Designing a nanobody against a DUF1643 domain-containing protein

The target is a DUF1643 domain-containing protein from Bacillales: MFDSSSELDCKYRYLLKCDWDISLPKVTFVMLNPSVADTNICDPTLSRCINYAKKWGYGGINAVNLFAYISTDPKQLKKKTDPVGKLNDKYIIEAVEDSKLVVFAWGTEYGKLNNRNRKVVALLKTYKPHCLKKTKDGDPSHPLYLSKDLTPISY

Starting nanobody, numbered sequentially along the chain: QVQLVESGGGVVQAGGSLRLSCAASGSIDDLDVIAWYRQAPGNVRRLVAAILIEYNYTNYEDSVRGRFTISRDNAENTVSLQMNSLKPEDTAIYYCNVTYVDDESGDITDSWGQGTQVTVSS

A model of the two together, with the target as the first chain:
């Protein structure tokens, strides 16, 4: 269901869309978890993703997450019984189907909770996912503090 | 680790049909993705069709869309590729592939079958 860019449950945000040129293809970014419930152009992570997509020649982004649970503190994910959210995989798959490029960017440490990072990597294998950069442990780097001029590499 | 056996390959005239089958040693309900790949001589192995098991979501390479159908049979614990309107360029070894997160290690596991030859004569 993609009629709305907001979550179906107020504790979860499954999908955020930001479009600036509908004639161009979209990029899906798969991040860790949402920090706020709705669109927030002041969010540094979202702003960086939008700027990358613009530089790469895309017309919009879909922002999805390993965990749909809304929290500014990723430590809270460990305390939640269901940090993923029941609809999250459906929204991830549909966002990826709506895009020409998939970029993993969930950073270190927290993506490993309950093997969630590995589940999403397996689930999305056939969509040829990319990342901005890999960390020492093979995680896809978070967008902040990376060069503004990166291009996607295979993940 | 899941073991895979492909069957159903063979020689067929252009315009004909074949049905490939992939049998899995474990329950297919425990797998994340089952896919068919093909490899023509001198080329890399390329995706043909995939099914995301939990969500019953399918996707296809553009050149086979509308001609090929990937489907699952839970009773037989198999995934099949129905190939209609076959063309000589469909000639290849077809491989079944499964991807899943291993319950014990937590690692992503890929398993491949041995392959089955499909030859389409003009």
């Amino acid at each position: 269901m993609f009629d709305s860019s907001s979550e179906l449950d107020c504790k979860y945000r499954y999908l955020l869309k930001c479009d600036w040129d509908i004639s161009l293809p979209k990029v899906t970014f798969v991040m860790l978890n949402p920090s706020v419930a709705d669109t927030n152009i002041c969010d540094p992570t979202l702003s960086r993703c939008i700027n990358y997509a613009k530089k790469w020649g895309y017309g919009g982004i879909n922002a999805v997450n390993l965990f749909a649970y809304i929290s500014t503190d990723p430590k809270q994910l460990k305390k939640k019984t269901d940090p993923v959210g029941k609809l999250n995989d459906k929204y991830i798959i549909e966002a990826v189907e709506d895009s020409k490029l998939v970029v993993f960017a969930w950073g270190t440490e927290y993506g490993k909770l309950n093997n969630r990072n590995r589940k999403v990597v397996a689930l999305l294998k056939t969509y040829k996912p990319h990342c901005l950069k890999k960390t020492k442990d093979g995680d896809p780097s978070h967008p902040l503090y990376l060069s503004k001029d990166l291009t996607p590499i295979s993940y | 680790q899941v073991q895979l056996v492909e069957s159903g390959g063979g020689v067929v005239q252009a315009g004909g049909s074949l049905r490939l089958s992939c049998a899995a040693s474990g329950s297919i309900d425990d797998l994340d993705v089952i896919a068919w790949y093909r490899q023509a001589p001198g080329n890399v192995r390329r995706l043909v069709a995939a099914i995301l098991i939990e969500y019953n979501y399918t996707n296809y390479e553009d050149s086979v869309r509308g001609r090929f159908t990937i489907s699952r049979d839970n009773a037989e614990n198999t995934v099949s590729l129905q190939m209609n309107s076959l063309k000589p360029e469909d000639t290849a070894i077809y491989y079944c592939n499964v991807t899943y997160v291993d319950d014990e290690s937590g690692d992503i596991t890929d398993s491949w079958g041995q392959g089955t030859q499909v030859t389409v004569s003009s």

All structures and binding changes here are computed predictions, and none has been checked by experiment.

The binder's D32, in CDR1, rests against target K119 and forms a salt bridge with it. If the starting baseline acquires D32E, which way does binding move?

Prediction: Downward, most likely. Glutamate keeps the salt bridge and also reaches target A122, so the contacts do not explain the drop.

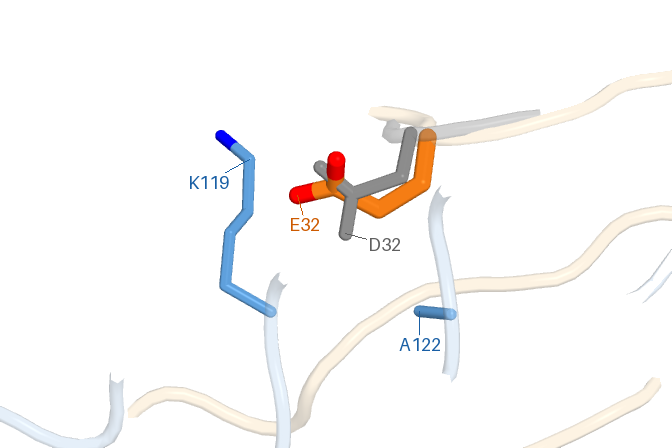
D32E beside target K119 and A122, with the old side chain gray, the new one orange and target residues blue. Here and below, any dashes link polar atoms that lie close in one sampled model; only those that persist from model to model count as bonds in the text.

In CDR3, the binder's G106 makes a backbone hydrogen bond to target R118. Does G106S improve binding?

Prediction: No, it stays about the same. Serine keeps that bond and adds one to target N115, which may be worth little more than the bonds to water it replaces.

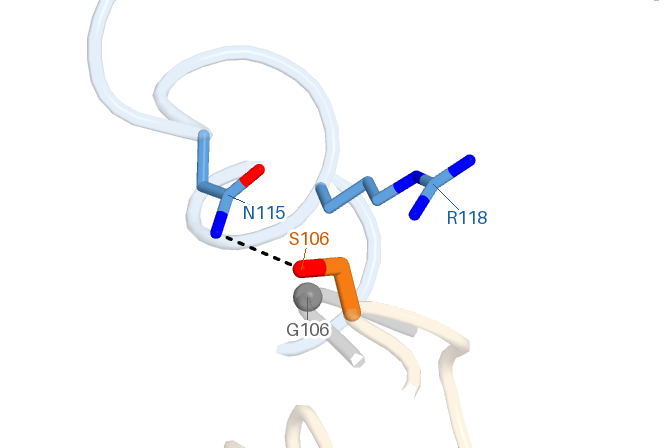
G106S with target N115 and R118.

What happens to affinity when the same glycine, with its backbone bond to target R118, is changed by G106D?

Prediction: Affinity holds steady. Aspartate preserves the backbone bond, and it touches and hydrogen-bonds to target N115. The position seems to have room for a side chain, but the baseline keeps glycine.

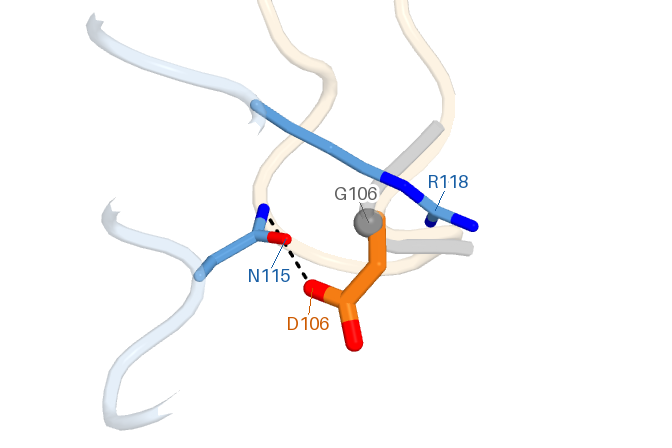
G106D with target N115 and R118.

The binder's L52, in CDR2, lies against the hydrophobic target residues I93 and L123. Which way would L52F move binding?

Prediction: Sharply downward. No reliable bound arrangement emerges, so there are no new contacts to read. A rigid aromatic ring may be too bulky here.

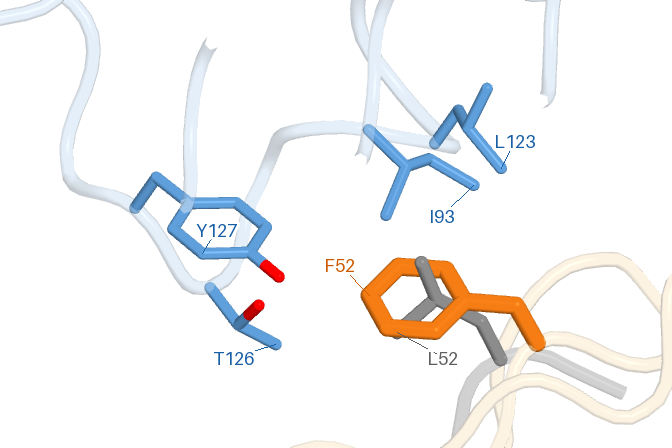
L52F among target I93, L123, T126 and Y127.

Back in CDR1, the binder's D32 pairs with target K119. Does D32S make the nanobody bind better?

Prediction: No, it binds worse. Serine only grazes target A122, and K119 loses its salt bridges to both position 32 and binder E54. Losing this charge pairing probably contributes, although the glutamate result suggests that charge alone is not enough.

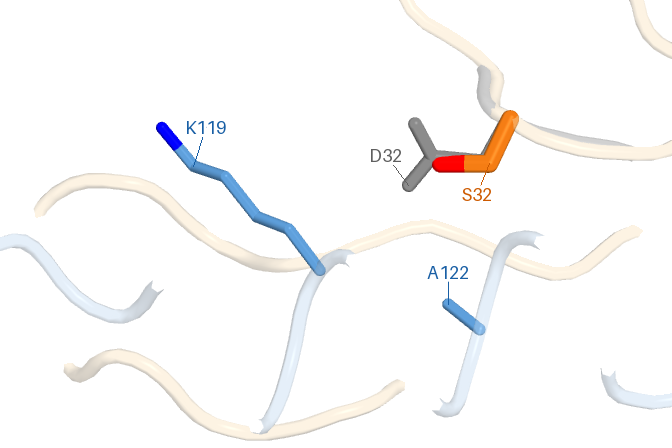
D32S near target K119 and A122.

What happens to affinity when L52I replaces the binder leucine that touches target I93 and L123?

Prediction: Affinity rises, and this design becomes the baseline. Isoleucine stays against I93, while both it and binder Y55 lose contact with L123. These losses do not explain the gain, though branching closer to the backbone may suit the loop's shape.

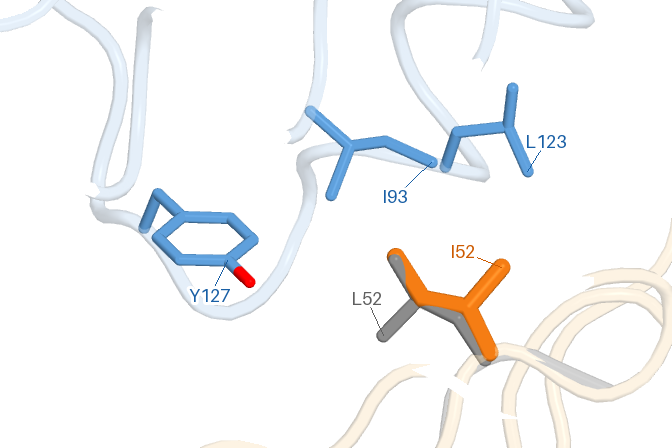
L52I with target I93, L123 and Y127.

The binder's Y100, in CDR3, has no lasting contact with the target. If the baseline acquires Y100E, where does binding go?

Prediction: Probably nowhere. Glutamate makes no lasting contact either, but its neighbours shift. Binder D103 and E104 gain backbone hydrogen bonds to target N115, and binder I108 meets target A122. Meanwhile binder E54 loses its salt bridge to target K119, and binder T99 its packing against target A122 and K125. These changes may cancel out.

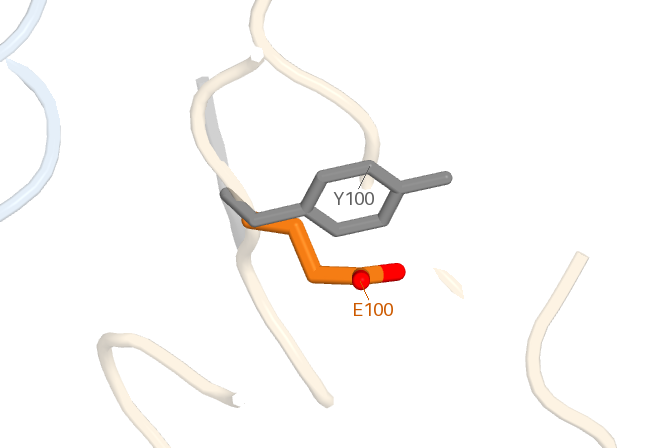
Y100E, with no target residue near enough to show.

Next door, the binder's V101 leans on target R118. Does V101L strengthen binding?

Prediction: No, it stays about the same. Leucine reaches target K119 as well as R118, but extra contact with a flexible, charged side chain may offer little.

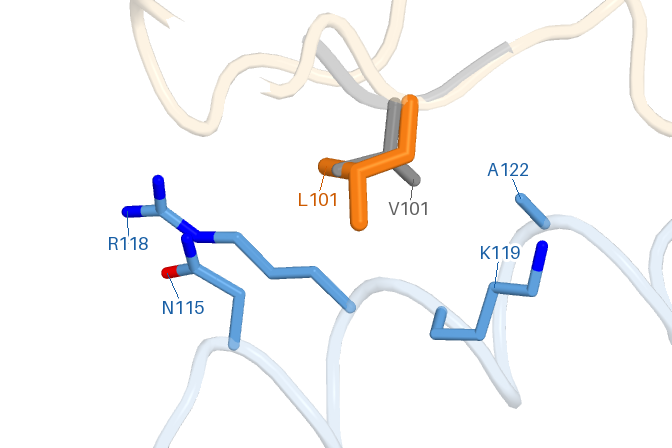
V101L with target N115, R118, K119 and A122.

The baseline's I52 sits against target I93. What happens to affinity with I52Y?

Prediction: Affinity falls steeply. As with phenylalanine, the complex cannot be modelled with confidence. Together, these results suggest that the site suits a branched aliphatic side chain and lacks room for an aromatic ring.

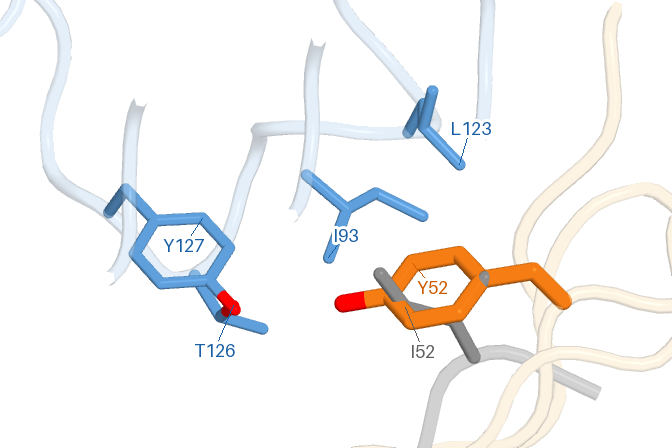
I52Y among target I93, L123, T126 and Y127.

In CDR2, the binder's N59 touches target Y127 and hydrogen-bonds to it. Which direction would binding take with N59Y?

Prediction: Far downward, most likely. The new tyrosine loses the hold on Y127 and merely brushes target E97. It is probably too large to place its polar group where asparagine's amide fits.

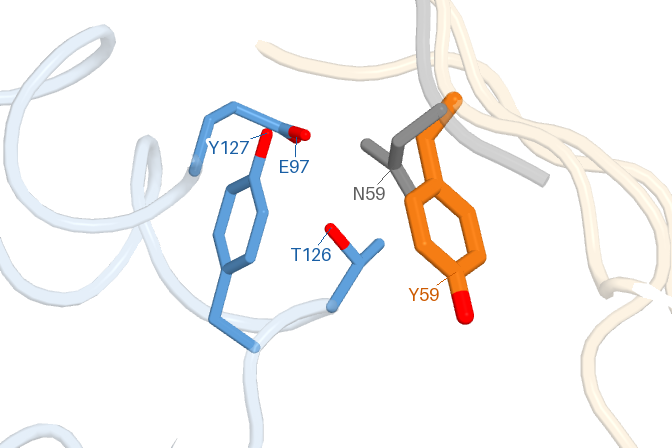
N59Y near target E97, T126 and Y127.

The binder's Y57, also in CDR2, lies across target I93 and E94. Does Y57G improve binding?

Prediction: No, binding weakens. Glycine makes only glancing contact with target I93 and E97. Binder N59 gains a hydrogen bond to the backbone of target T126, while binder E54 escapes the like charge of target D89 but loses its salt bridge to K119. Removing the side chain that covers I93 is a likely cost.

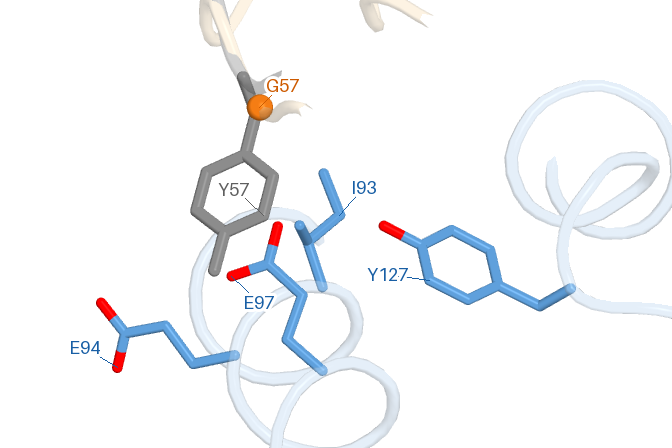
Y57G with target I93, E94, E97 and Y127.

In CDR3, the binder's T99 contacts target A122 and K125 and hydrogen-bonds to the lysine. What does T99I do to affinity?

Prediction: Affinity holds steady. Isoleucine keeps the packing without the hydrogen bond. Either that bond contributes little, or the added nonpolar surface makes up for it.

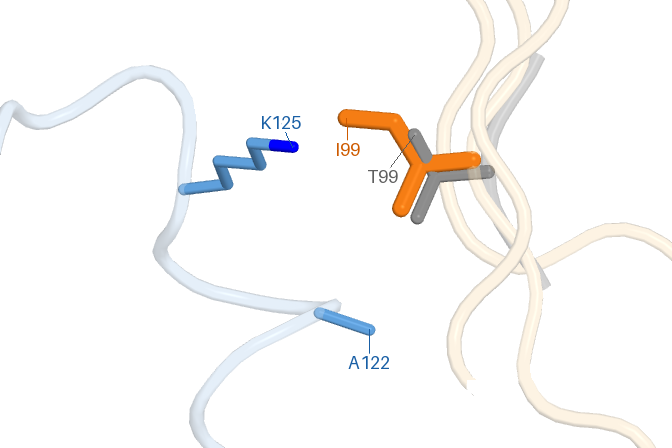
T99I beside target A122 and K125.

Also in CDR3, binder N97 hydrogen-bonds to target K125, and binder G106 has its backbone bond to target R118. If the baseline acquires N97D/G106R, which way does binding move?

Prediction: Upward, most likely, and both substitutions join the baseline. D97 forms a salt bridge with K125. R106 keeps the bond to R118 and adds packing and a backbone hydrogen bond with target N115, while binder D32 now touches target A122. Charge pairing and broader loop contact could each help, but neither substitution is tried alone, so the credit cannot be divided.

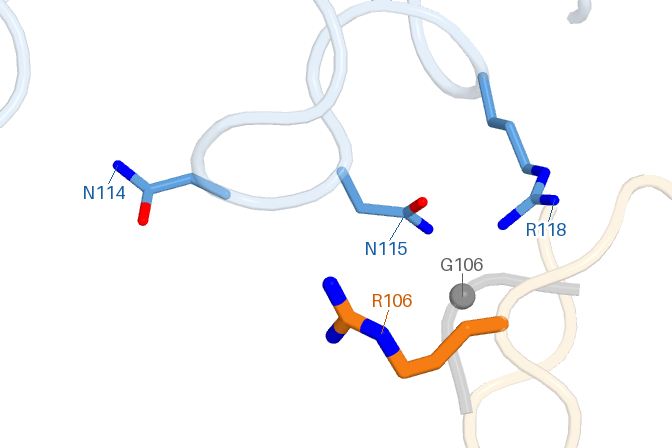
G106R with target N114, N115 and R118.

The binder's D32 now bridges to target K119 and touches A122. Does D32E improve binding in this setting?

Prediction: No, it binds far worse. Glutamate retains those contacts and adds packing against K119, while binder Y57 loses its packing against target E94. The longer side chain may nudge the binder out of position, though the contacts hardly account for so large a drop.

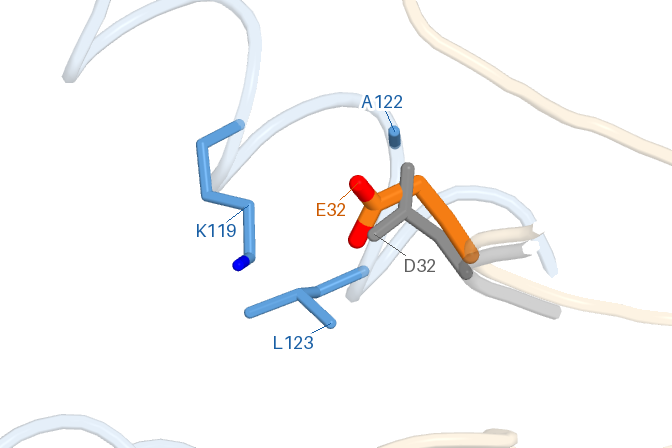
D32E with target K119, A122 and L123.

In the current baseline, Y57 rests on target I93 and E94 and hydrogen-bonds to E94. What happens to affinity when Y57R is introduced?

Prediction: Affinity rises, and Y57R is carried forward. Arginine still covers I93 and forms salt bridges with target E94 and E97, while binder N59 gains a hydrogen bond to target T126. A long aliphatic stem with a positive tip seems well matched to a hydrophobic spot bordered by acids.

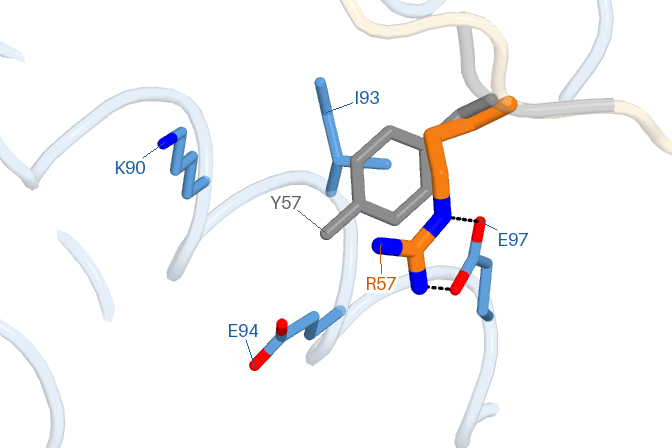
Y57R with target K90, I93, E94 and E97.

The binder's D107, in CDR3, forms a salt bridge with target R118. Where would D107E take binding?

Prediction: Probably nowhere; it stays flat. Glutamate makes the same bridge, perhaps because the flexible arginine can meet an acid of either length.

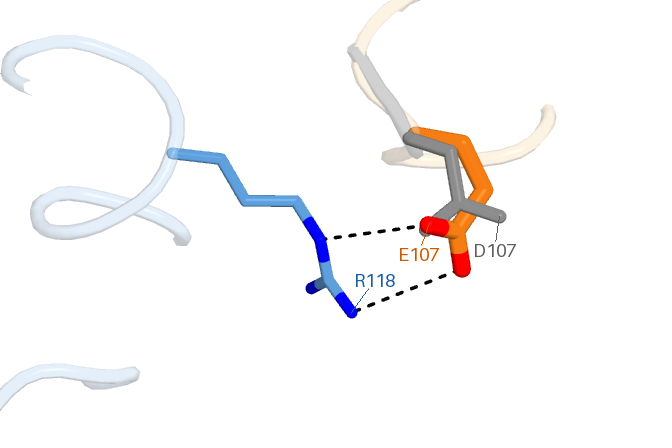
D107E beside target R118.

The binder's V101 still lies against target R118. Does V101P make the nanobody bind better?

Prediction: No, it binds much worse. Proline has no stable target contact, and binder R106 lets go of target N115. Binder E104 now touches R118, and binder N59 shifts its bond with target T126 to that residue's backbone. Since leucine is tolerated here, proline's constrained backbone probably distorts CDR3.

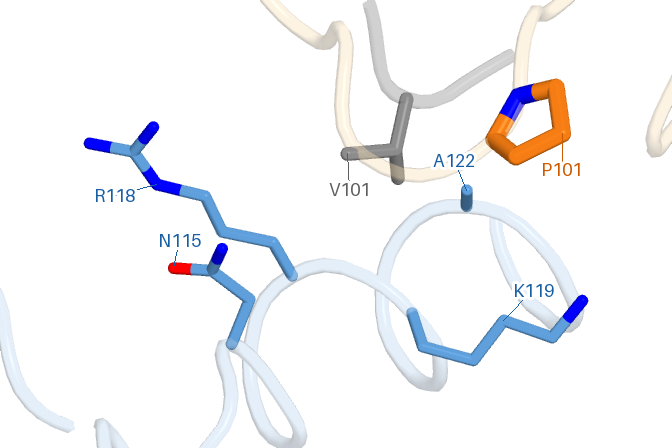
V101P with target N115, R118, K119 and A122.

In CDR2, the binder's Y55 spans target D89, K90 and I93 and hydrogen-bonds to D89. What happens to affinity with Y55L?

Prediction: Affinity falls. Leucine still touches K90 and I93 but loses D89, and binder N59 loses its bond to target T126. Tyrosine's reach and hydroxyl group probably both matter.

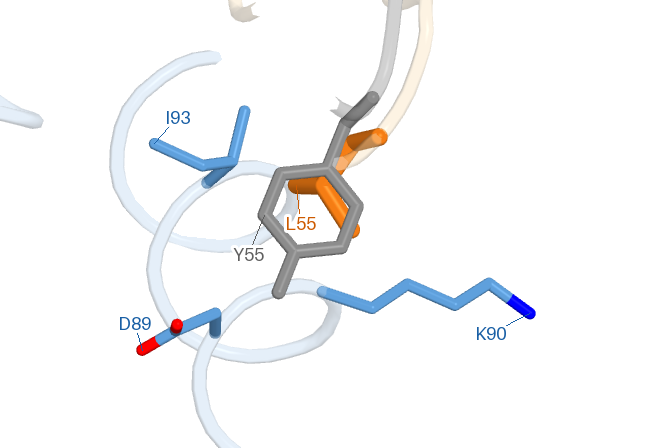
Y55L with target D89, K90 and I93.

The best design overall carries L52I/Y57R/N97D/G106R and is predicted to bind far better than the start, with a confidently modelled interface: QVQLVESGGGVVQAGGSLRLSCAASGSIDDLDVIAWYRQAPGNVRRLVAAIIIEYNRTNYEDSVRGRFTISRDNAENTVSLQMNSLKPEDTAIYYCDVTYVDDESRDITDSWGQGTQVTVSS

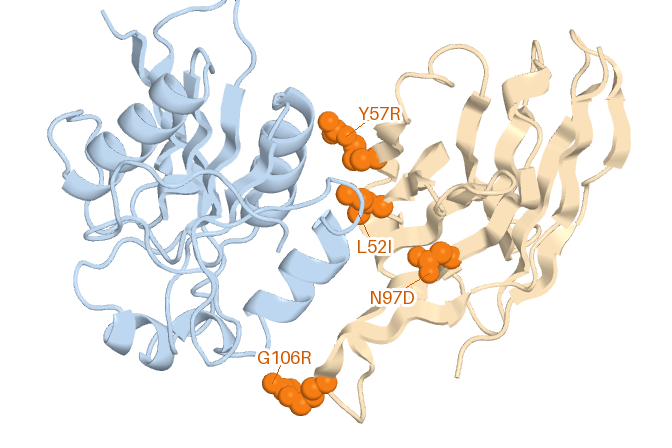
The final complex, with the target pale blue, the binder pale orange and side chains that differ from the start as orange spheres.

The predictions favor a binder that covers the target's hydrophobic spots and complements the charges around them. Along the target helix bearing D89, I93, E94 and E97, they favor isoleucine at binder position 52, tyrosine at 55 and arginine at 57. Nearby, the small polar N59 of the binder suits target T126 and Y127.

Along the basic stretch from target R118 to K125, the favored design presents acids: a short aspartate at 32 for K119, aspartate or glutamate at 107 for R118, and aspartate at 97 for K125, the last supported only together with R106. Binder position 101 accepts valine or leucine, and 99 accepts threonine or isoleucine. Binder V33, L47, A50, E54, I108 and D110 also contact the target, but their preferences are untested.

The predictions argue against aromatic rings at binder position 52, tyrosine at 59, glutamate or serine at 32, leucine at 55, glycine at 57 and proline at 101. An added contact alone is a poor guide to predicted affinity, because size, shape and charge appear to need to fit together.